A tyrosine on a helix, next to a strand from the start of the chain, marks the site explored here on a bacterial GCN5-related N-acetyltransferase. The binder is a 116-residue nanobody. All interfaces are predicted, and every shift in binding is computed rather than measured.

Target: MGYVIRAALESDAQGINEVSQYLGYSALSLSESLLKLQALLNSSNDWVYVAQLNDHVVGWLHLFYAHRLASESFYEIGGLVVSEDVRGQGIGRALVQYALDAHKGKFRVRCNELRTDSHQFYEAIGFSSSKSQRVFQIRL

Starting nanobody: EVQLVESGGGLVQAGGSLRLSCAASGSISSIVNQGWYRQAPGKQRVVVASIYGSGITYYSNSVKGRFTISRDNAKNTVYLQMNSLKPEDTAVYYCWLFLRGAKAYWGQGTQVTVSS

In silico complex, binder last:
Amino acid sequence: MGYVIRAALESDAQGINEVSQYLGYSALSLSESLLKLQALLNSSNDWVYVAQLNDHVVGWLHLFYAHRLASESFYEIGGLVVSEDVRGQGIGRALVQYALDAHKGKFRVRCNELRTDSHQFYEAIGFSSSKSQRVFQIRL
Amino acid sequence: EVQLVESGGGLVQAGGSLRLSCAASGSISSIVNQGWYRQAPGKQRVVVASIYGSGITYYSNSVKGRFTISRDNAKNTVYLQMNSLKPEDTAVYYCWLFLRGAKAYWGQGTQVTVSS
Repeated sequence: MGYVIRAALESDAQGINEVSQYLGYSALSLSESLLKLQALLNSSNDWVYVAQLNDHVVGWLHLFYAHRLASESFYEIGGLVVSEDVRGQGIGRALVQYALDAHKGKFRVRCNELRTDSHQFYEAIGFSSSKSQRVFQIRL
Repeated sequence: EVQLVESGGGLVQAGGSLRLSCAASGSISSIVNQGWYRQAPGKQRVVVASIYGSGITYYSNSVKGRFTISRDNAKNTVYLQMNSLKPEDTAVYYCWLFLRGAKAYWGQGTQVTVSS
């Protein structure tokens, strides 16, 4: 195939940052992006997978493990980004499938209720919708 | 629990060939993928070739058509056949193995030096 899915290395920080601009966020500096990636790579509860096509990072997935005190623990897809230039080539599905193949357990992903394209995407891979939740937050 | 041992490196003239081997021992579970990275002096480690548990392969653009990855499941060994070698291929070559359970393993590396 023309792409590889693999675990991220620290040297992927620039490529990850460049692809992340497709989410509409302001670009981080390279040093900020590197610090964020290093934190995830040093965590025993976080994994970052990248898709590489023609020697360039074209997508990434962040997976984390949520320890739960009284209920079943689970893996959550915390982020999935694919470059617009390569969308429609199944790279997003390949990233998710790699994570499902690499880990054993319960998997969760949360989507904005208004994003029906994301709902269809995960259902096509084999996820089932379960519930909606209201998010409350506070900044201290 | 899993050990990886590379062999087959060495010194070769430009245009020559080498075959790298990576033998895996220990508890080998379901393979997600495995392959070869290389690191040239003063540079970052980069992927060269990969083979999935399914047998699907990947090659970086710099080695396509010259390098071939293959796997012998009976020996738990992955090979990298390197043909038409160039001085730019000079590096330490690391094999790697990624297993279900997110278990990643690296070999110690084998030096490949291509003289002009």

Numbering runs sequentially along each chain, without an antibody scheme. That tyrosine is target Tyr98, and all three binding loops, CDR1 to CDR3, reach it. Each trial changes the baseline, the best binder so far.

Q: Arg100Ser/Ala102Leu changes CDR3. Binder Arg100 hydrogen-bonds to the backbone of target Asp101, while binder Ala102 touches target Trp47 and His103 and pairs backbones with the target's own Ala102. Would this variant bind better or worse?

A: Far worse, by prediction, with no reliable placement on the target. Leucine may crowd the backbone pairing, but the two changes can't be separated.

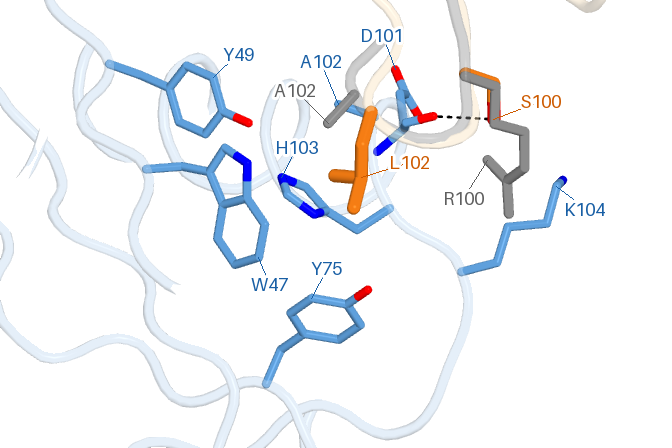
Arg100Ser/Ala102Leu near target Trp47, Asp101 and His103, with old side chains gray, new ones orange and target residues blue. Throughout, dashed lines are the polar contacts of just the one model drawn; the text counts only contacts that most of the models share.

Q: Binder Ile56, in CDR2, touches target Met1, and Arg100 bonds to target Asp101. Would Ile56Asp/Arg100Glu disrupt binding?

A: No, predicted binding improves, and both changes join the baseline. Asp56 still touches Met1, Glu100 lies against target Lys104, and binder Val32 gains target Asp101. A negative charge beside lysine plausibly helps, though neither change is tested alone.

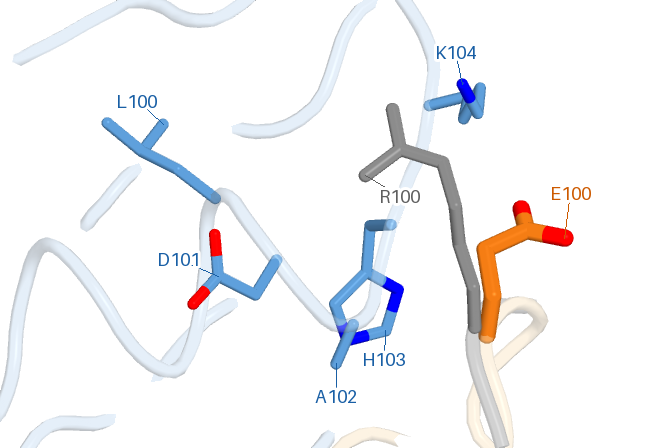
Arg100Glu beside target Asp101 and Lys104.

Q: Binder Phe98, in CDR3, nestles against target Tyr49, Tyr98 and Ala102. Does binding get worse or better with Phe98Asn?

A: Far worse, the model says, and no convincing complex forms. A small polar amide probably cannot replace a ring in this aromatic patch.

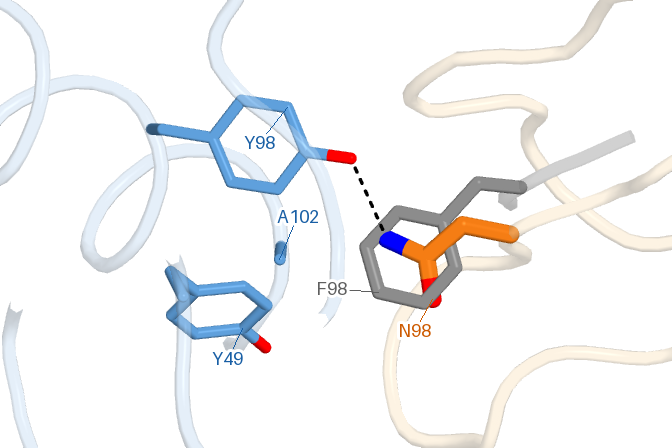
Phe98Asn among target Tyr49, Tyr98 and Ala102.

Q: Assume Tyr58Asp/Glu100Tyr is introduced. Binder Tyr58, in CDR2, covers target Gly2, Tyr3 and Val4, and Glu100 meets target Lys104. Is binding predicted to drop?

A: Yes, steeply, and the binder's position becomes uncertain. Losing the ring over the strand, the charge beside the lysine, or both could explain it.

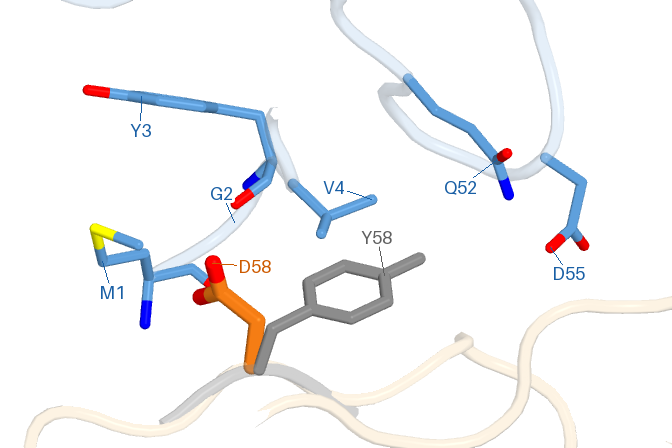
Tyr58Asp, overlaid on the earlier pose, near target Gly2, Tyr3 and Val4.

Q: Tyr58Trp puts a larger ring over the same target stretch, Gly2 to Val4. What does it do to binding?

A: It enhances predicted binding and is carried forward. Trp58 rests on target Tyr3 and Val4, where its broader face probably covers the strand more fully.

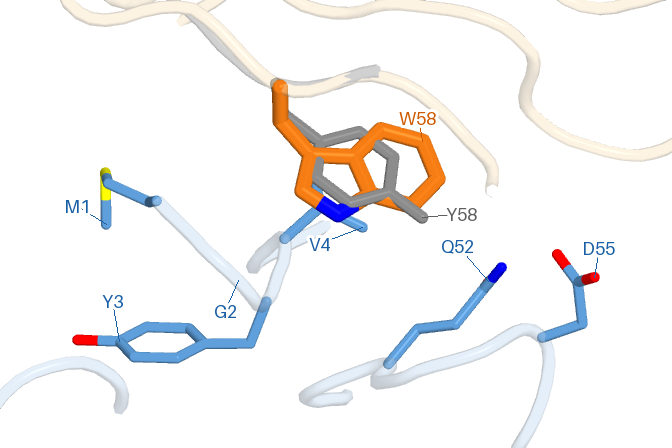
Tyr58Trp beside target Tyr3 and Val4.

Q: Binder Asn33, in CDR1, hydrogen-bonds to target Tyr98 and the backbone of target Ile5. Binder Gly101, in CDR3, pairs backbones with target Ala102. Is Asn33Val/Gly101Asn a stronger binder than the baseline, or a weaker one?

A: A far weaker one in the model, with no dependable pose. Valine's side chain cannot hydrogen-bond, and the loop may need glycine's flexibility, so either change could be responsible.

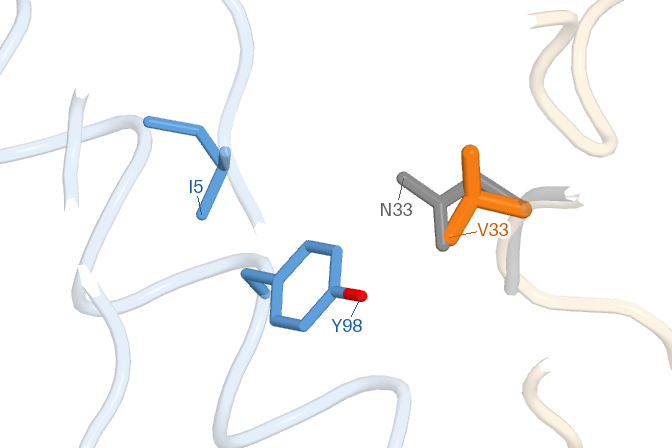
Asn33Val, overlaid on the earlier pose, near target Ile5 and Tyr98.

Q: Binder Trp58 covers target Tyr3 and Val4, and Glu100 forms a salt bridge with target Lys104. Would Trp58Met/Glu100Gln bind better or worse?

A: The prediction is far worse. Met58 touches target Met1 and Tyr3 but not Val4, and Gln100 meets Lys104 without the salt bridge. Binder Tyr52 and Thr57 also release Met1. The missing ring and charge may both matter.

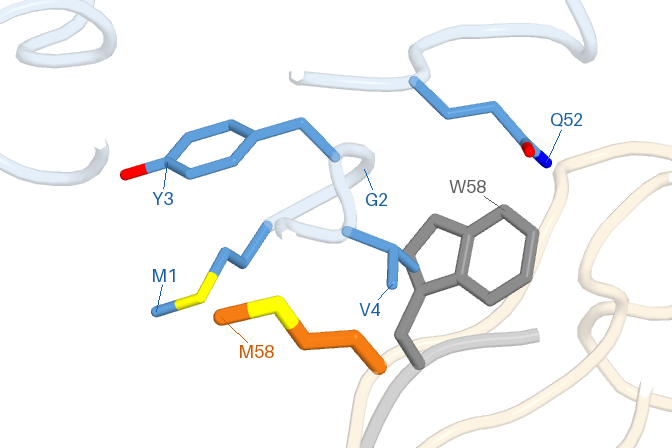
Trp58Met near target Met1, Tyr3 and Val4.

Q: Binder Asn33 and CDR2's Tyr52 both bond to the target's Ile5 backbone and touch its Tyr98, and Tyr52 also reaches target Met1. Would Asn33Thr/Tyr52Ile disrupt binding?

A: Yes, predicted binding is badly disrupted, leaving no clear docking. Threonine may be too short to reach the strand, and isoleucine has no hydroxyl to offer it.

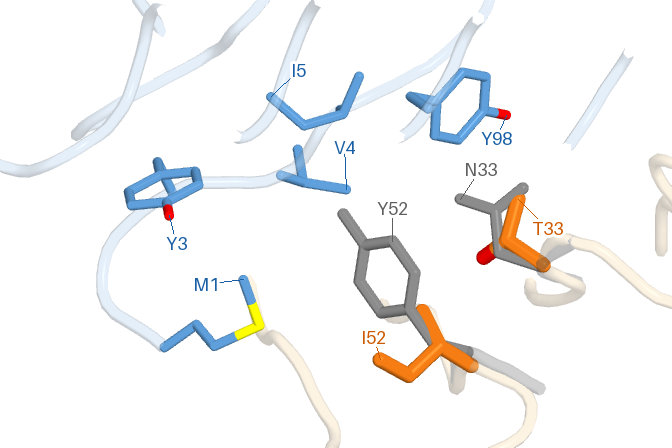
Asn33Thr/Tyr52Ile, overlaid on the earlier pose, near target Ile5 and Tyr98.

Q: Asn33His alone replaces the binder amide that bonds to target Ile5 and Tyr98. Does binding get worse or better?

A: Worse, by prediction. His33 keeps both hydrogen bonds and adds contact with target Arg6. Elsewhere, contacts with target Trp47 and Leu40 are gained, while others with Met1 and Asp101 are lost. The rigid ring may nudge the binder into a poorer fit.

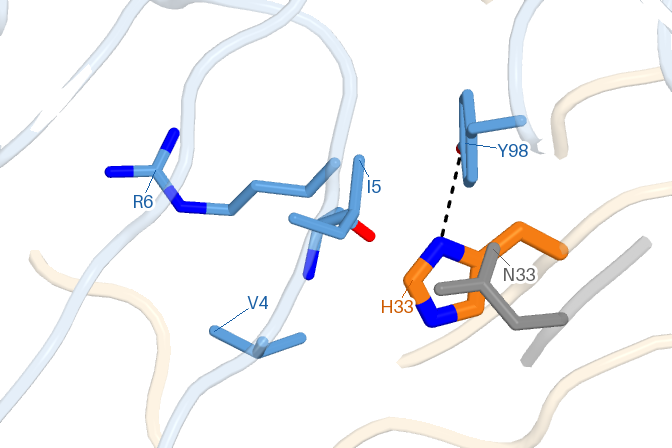
Asn33His beside target Ile5, Arg6 and Tyr98.

Q: Assume Val32Leu/Phe98Tyr is introduced. Binder Val32, in CDR1, touches target Tyr98, Asp101 and Ala102, and binder Phe98 meets target Tyr49, Tyr98 and Ala102. Is binding predicted to drop?

A: Yes, it is. Leu32 keeps the same partners. The new tyrosine hydrogen-bonds to target Tyr49 but leaves target Ala102, and binder Tyr52 slips off target Tyr98. Extra bulk from either change may spoil a snug fit.

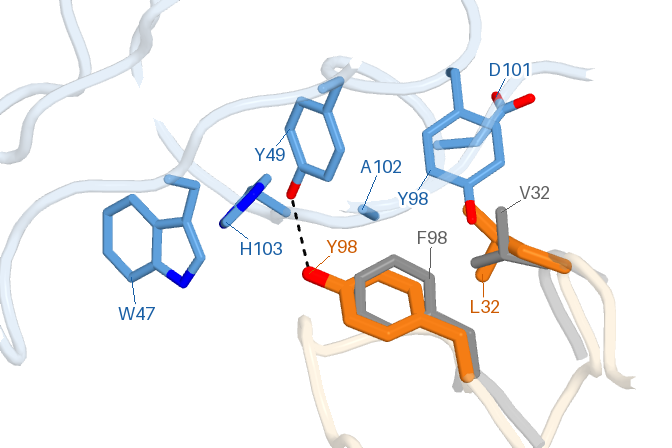
Val32Leu/Phe98Tyr near target Tyr49, Tyr98 and Ala102.

Q: Binder Tyr52 contacts target Met1, Ile5 and Tyr98, and binder Asp56 touches Met1. What does Tyr52Gly/Asp56Asn do to binding?

A: It severely impairs modelled binding, and no trustworthy pose emerges. Deleting a whole ring seems the likelier cause, though the lost charge may contribute.

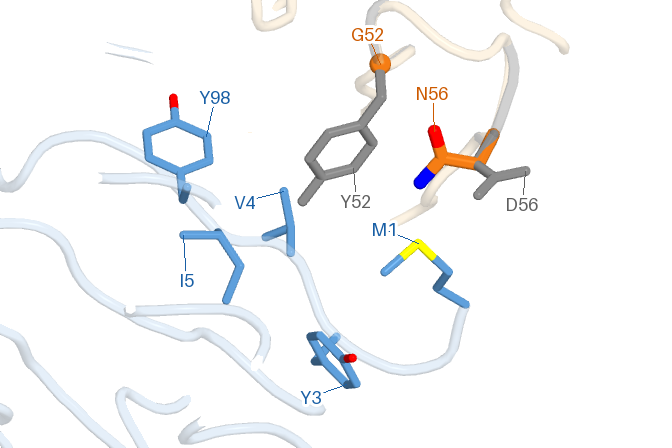
Tyr52Gly/Asp56Asn, overlaid on the earlier pose, near target Met1, Ile5 and Tyr98.

Q: Binder Asn33 links target Ile5 and Tyr98, while binder Phe98 sits against target Tyr49, Tyr98 and Ala102. Is Asn33Pro/Phe98Tyr a stronger binder or a weaker one?

A: A much weaker one, according to the model, which cannot place it reliably. Proline lacks the bonding amide and may distort CDR1, and the tyrosine may add its own cost.

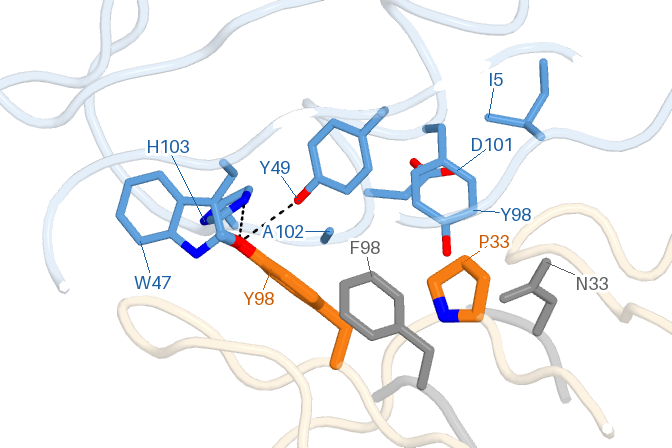
Asn33Pro/Phe98Tyr near target Ile5, Tyr49 and Tyr98.

Q: Binder Tyr52 bonds to the target's Ile5 backbone, and Thr57, also in CDR2, pairs backbones with target Met1. Would Tyr52Phe/Thr57Trp bind better or worse?

A: Far worse, as computed, with no settled arrangement. Phenylalanine keeps the ring, so the missing hydroxyl may matter, but a bulky Trp57 could equally be responsible.

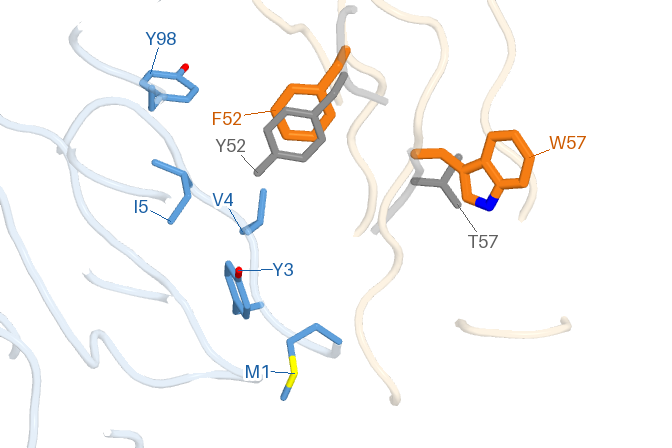
Tyr52Phe/Thr57Trp near target Met1, Ile5 and Tyr98.

Q: Asn33Gln lengthens the binder side chain that bonds to target Ile5 and Tyr98. Would it disrupt binding?

A: No, it enhances predicted binding and enters the baseline. Gln33 makes the same contacts, while binder Tyr52 and Thr57 let go of target Met1. The contacts don't explain the gain, though a longer, flexible amide might bond with less strain.

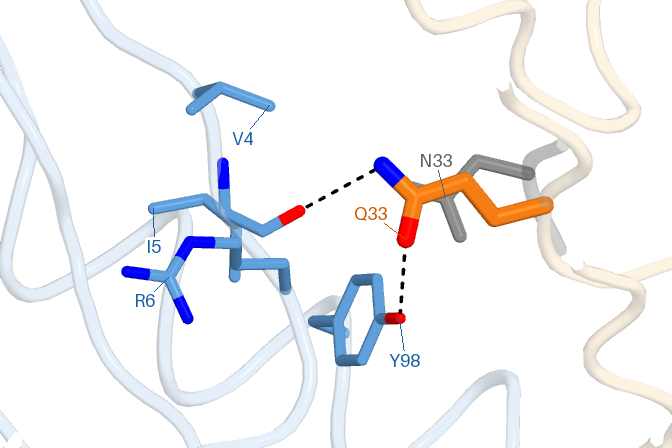
Asn33Gln beside target Ile5 and Tyr98.

Q: Binder Ala102 touches target Trp47 and pairs backbones with target Ala102. Does binding get worse or better with Ala102Pro?

A: Most likely neither: the prediction is about level, so alanine stays. Proline gives up the backbone bond, and binder Val32 loses target Asp101. The new ring touches both target Trp47 and His103, which may compensate.

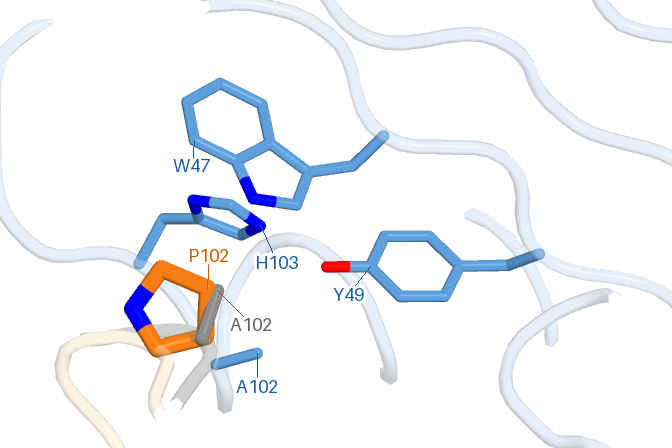
Ala102Pro beside target Trp47 and His103.

Q: Assume Tyr52Val is introduced, replacing the binder side chain that bonds to target Ile5 and leans on target Tyr98. Is binding predicted to drop?

A: Yes, sharply. Val52 makes no lasting contact with the target, probably because it is too short and has no hydroxyl. New bonds from binder Lys103 to the target backbone at Leu41, Ser43 and Asp46 don't make up the loss.

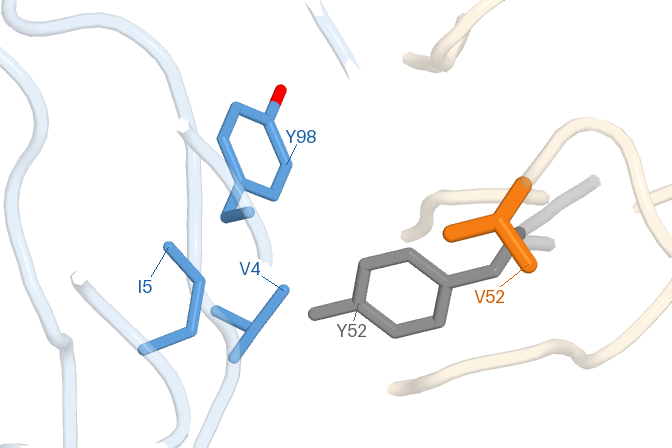
Tyr52Val near target Ile5 and Tyr98.

Q: Tyr52Asp offers target Ile5 and Tyr98 a charged side chain in place of that same tyrosine. What does it do to binding?

A: It greatly impairs predicted binding. Asp52 also fails to engage the target, framework contacts shift, and binder Ala102 leaves target Trp47. Polarity alone seems no substitute for tyrosine's reach, ring and hydrogen-bond donor.

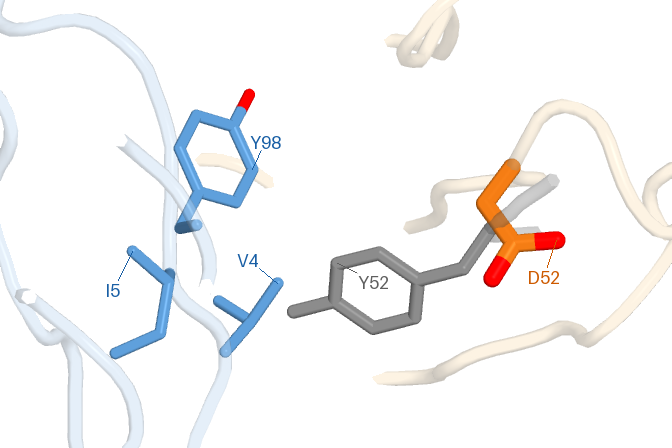
Tyr52Asp near target Ile5 and Tyr98.

The best design overall carries Asn33Gln/Ile56Asp/Tyr58Trp/Arg100Glu. It is predicted to bind far better than the starting nanobody, with a confidently modelled interface.

Final nanobody: EVQLVESGGGLVQAGGSLRLSCAASGSISSIVQQGWYRQAPGKQRVVVASIYGSGDTWYSNSVKGRFTISRDNAKNTVYLQMNSLKPEDTAVYYCWLFLEGAKAYWGQGTQVTVSS

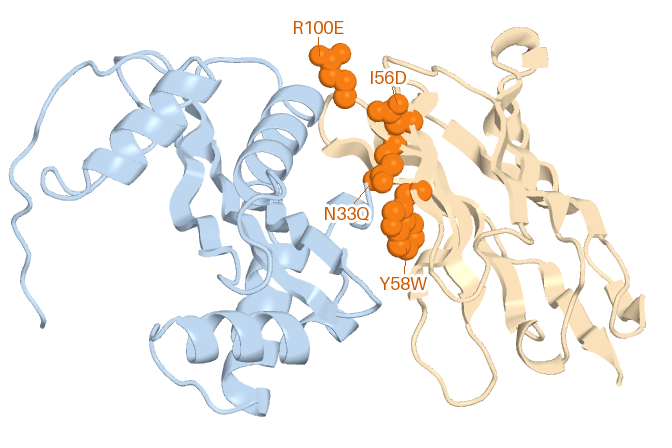
The final complex, with the target pale blue, the binder pale orange and changed side chains as orange spheres.

So what does this target want? Around its Tyr98 and Ile5 backbone, the predictions favor an amide at binder position 33, preferably glutamine, and tyrosine at 52. Against its helix and Tyr49, they favor keeping binder Val32 and Phe98. Its Tyr3 and Val4 suit a broad aromatic at binder position 58, with tryptophan ahead of tyrosine.

At the edge of the site, the predictions favor binder Glu100 facing target Lys104, though that evidence comes only from paired changes, as does the case for binder Asp56. Binder Gly101 and Ala102 supply backbone bonds, with proline tolerated at 102.

The changes to avoid, on these predictions, are those that trade the binder's rings at 52, 58 or 98 for smaller side chains, or remove the amide at 33. New contacts elsewhere are no guarantee of making up the difference.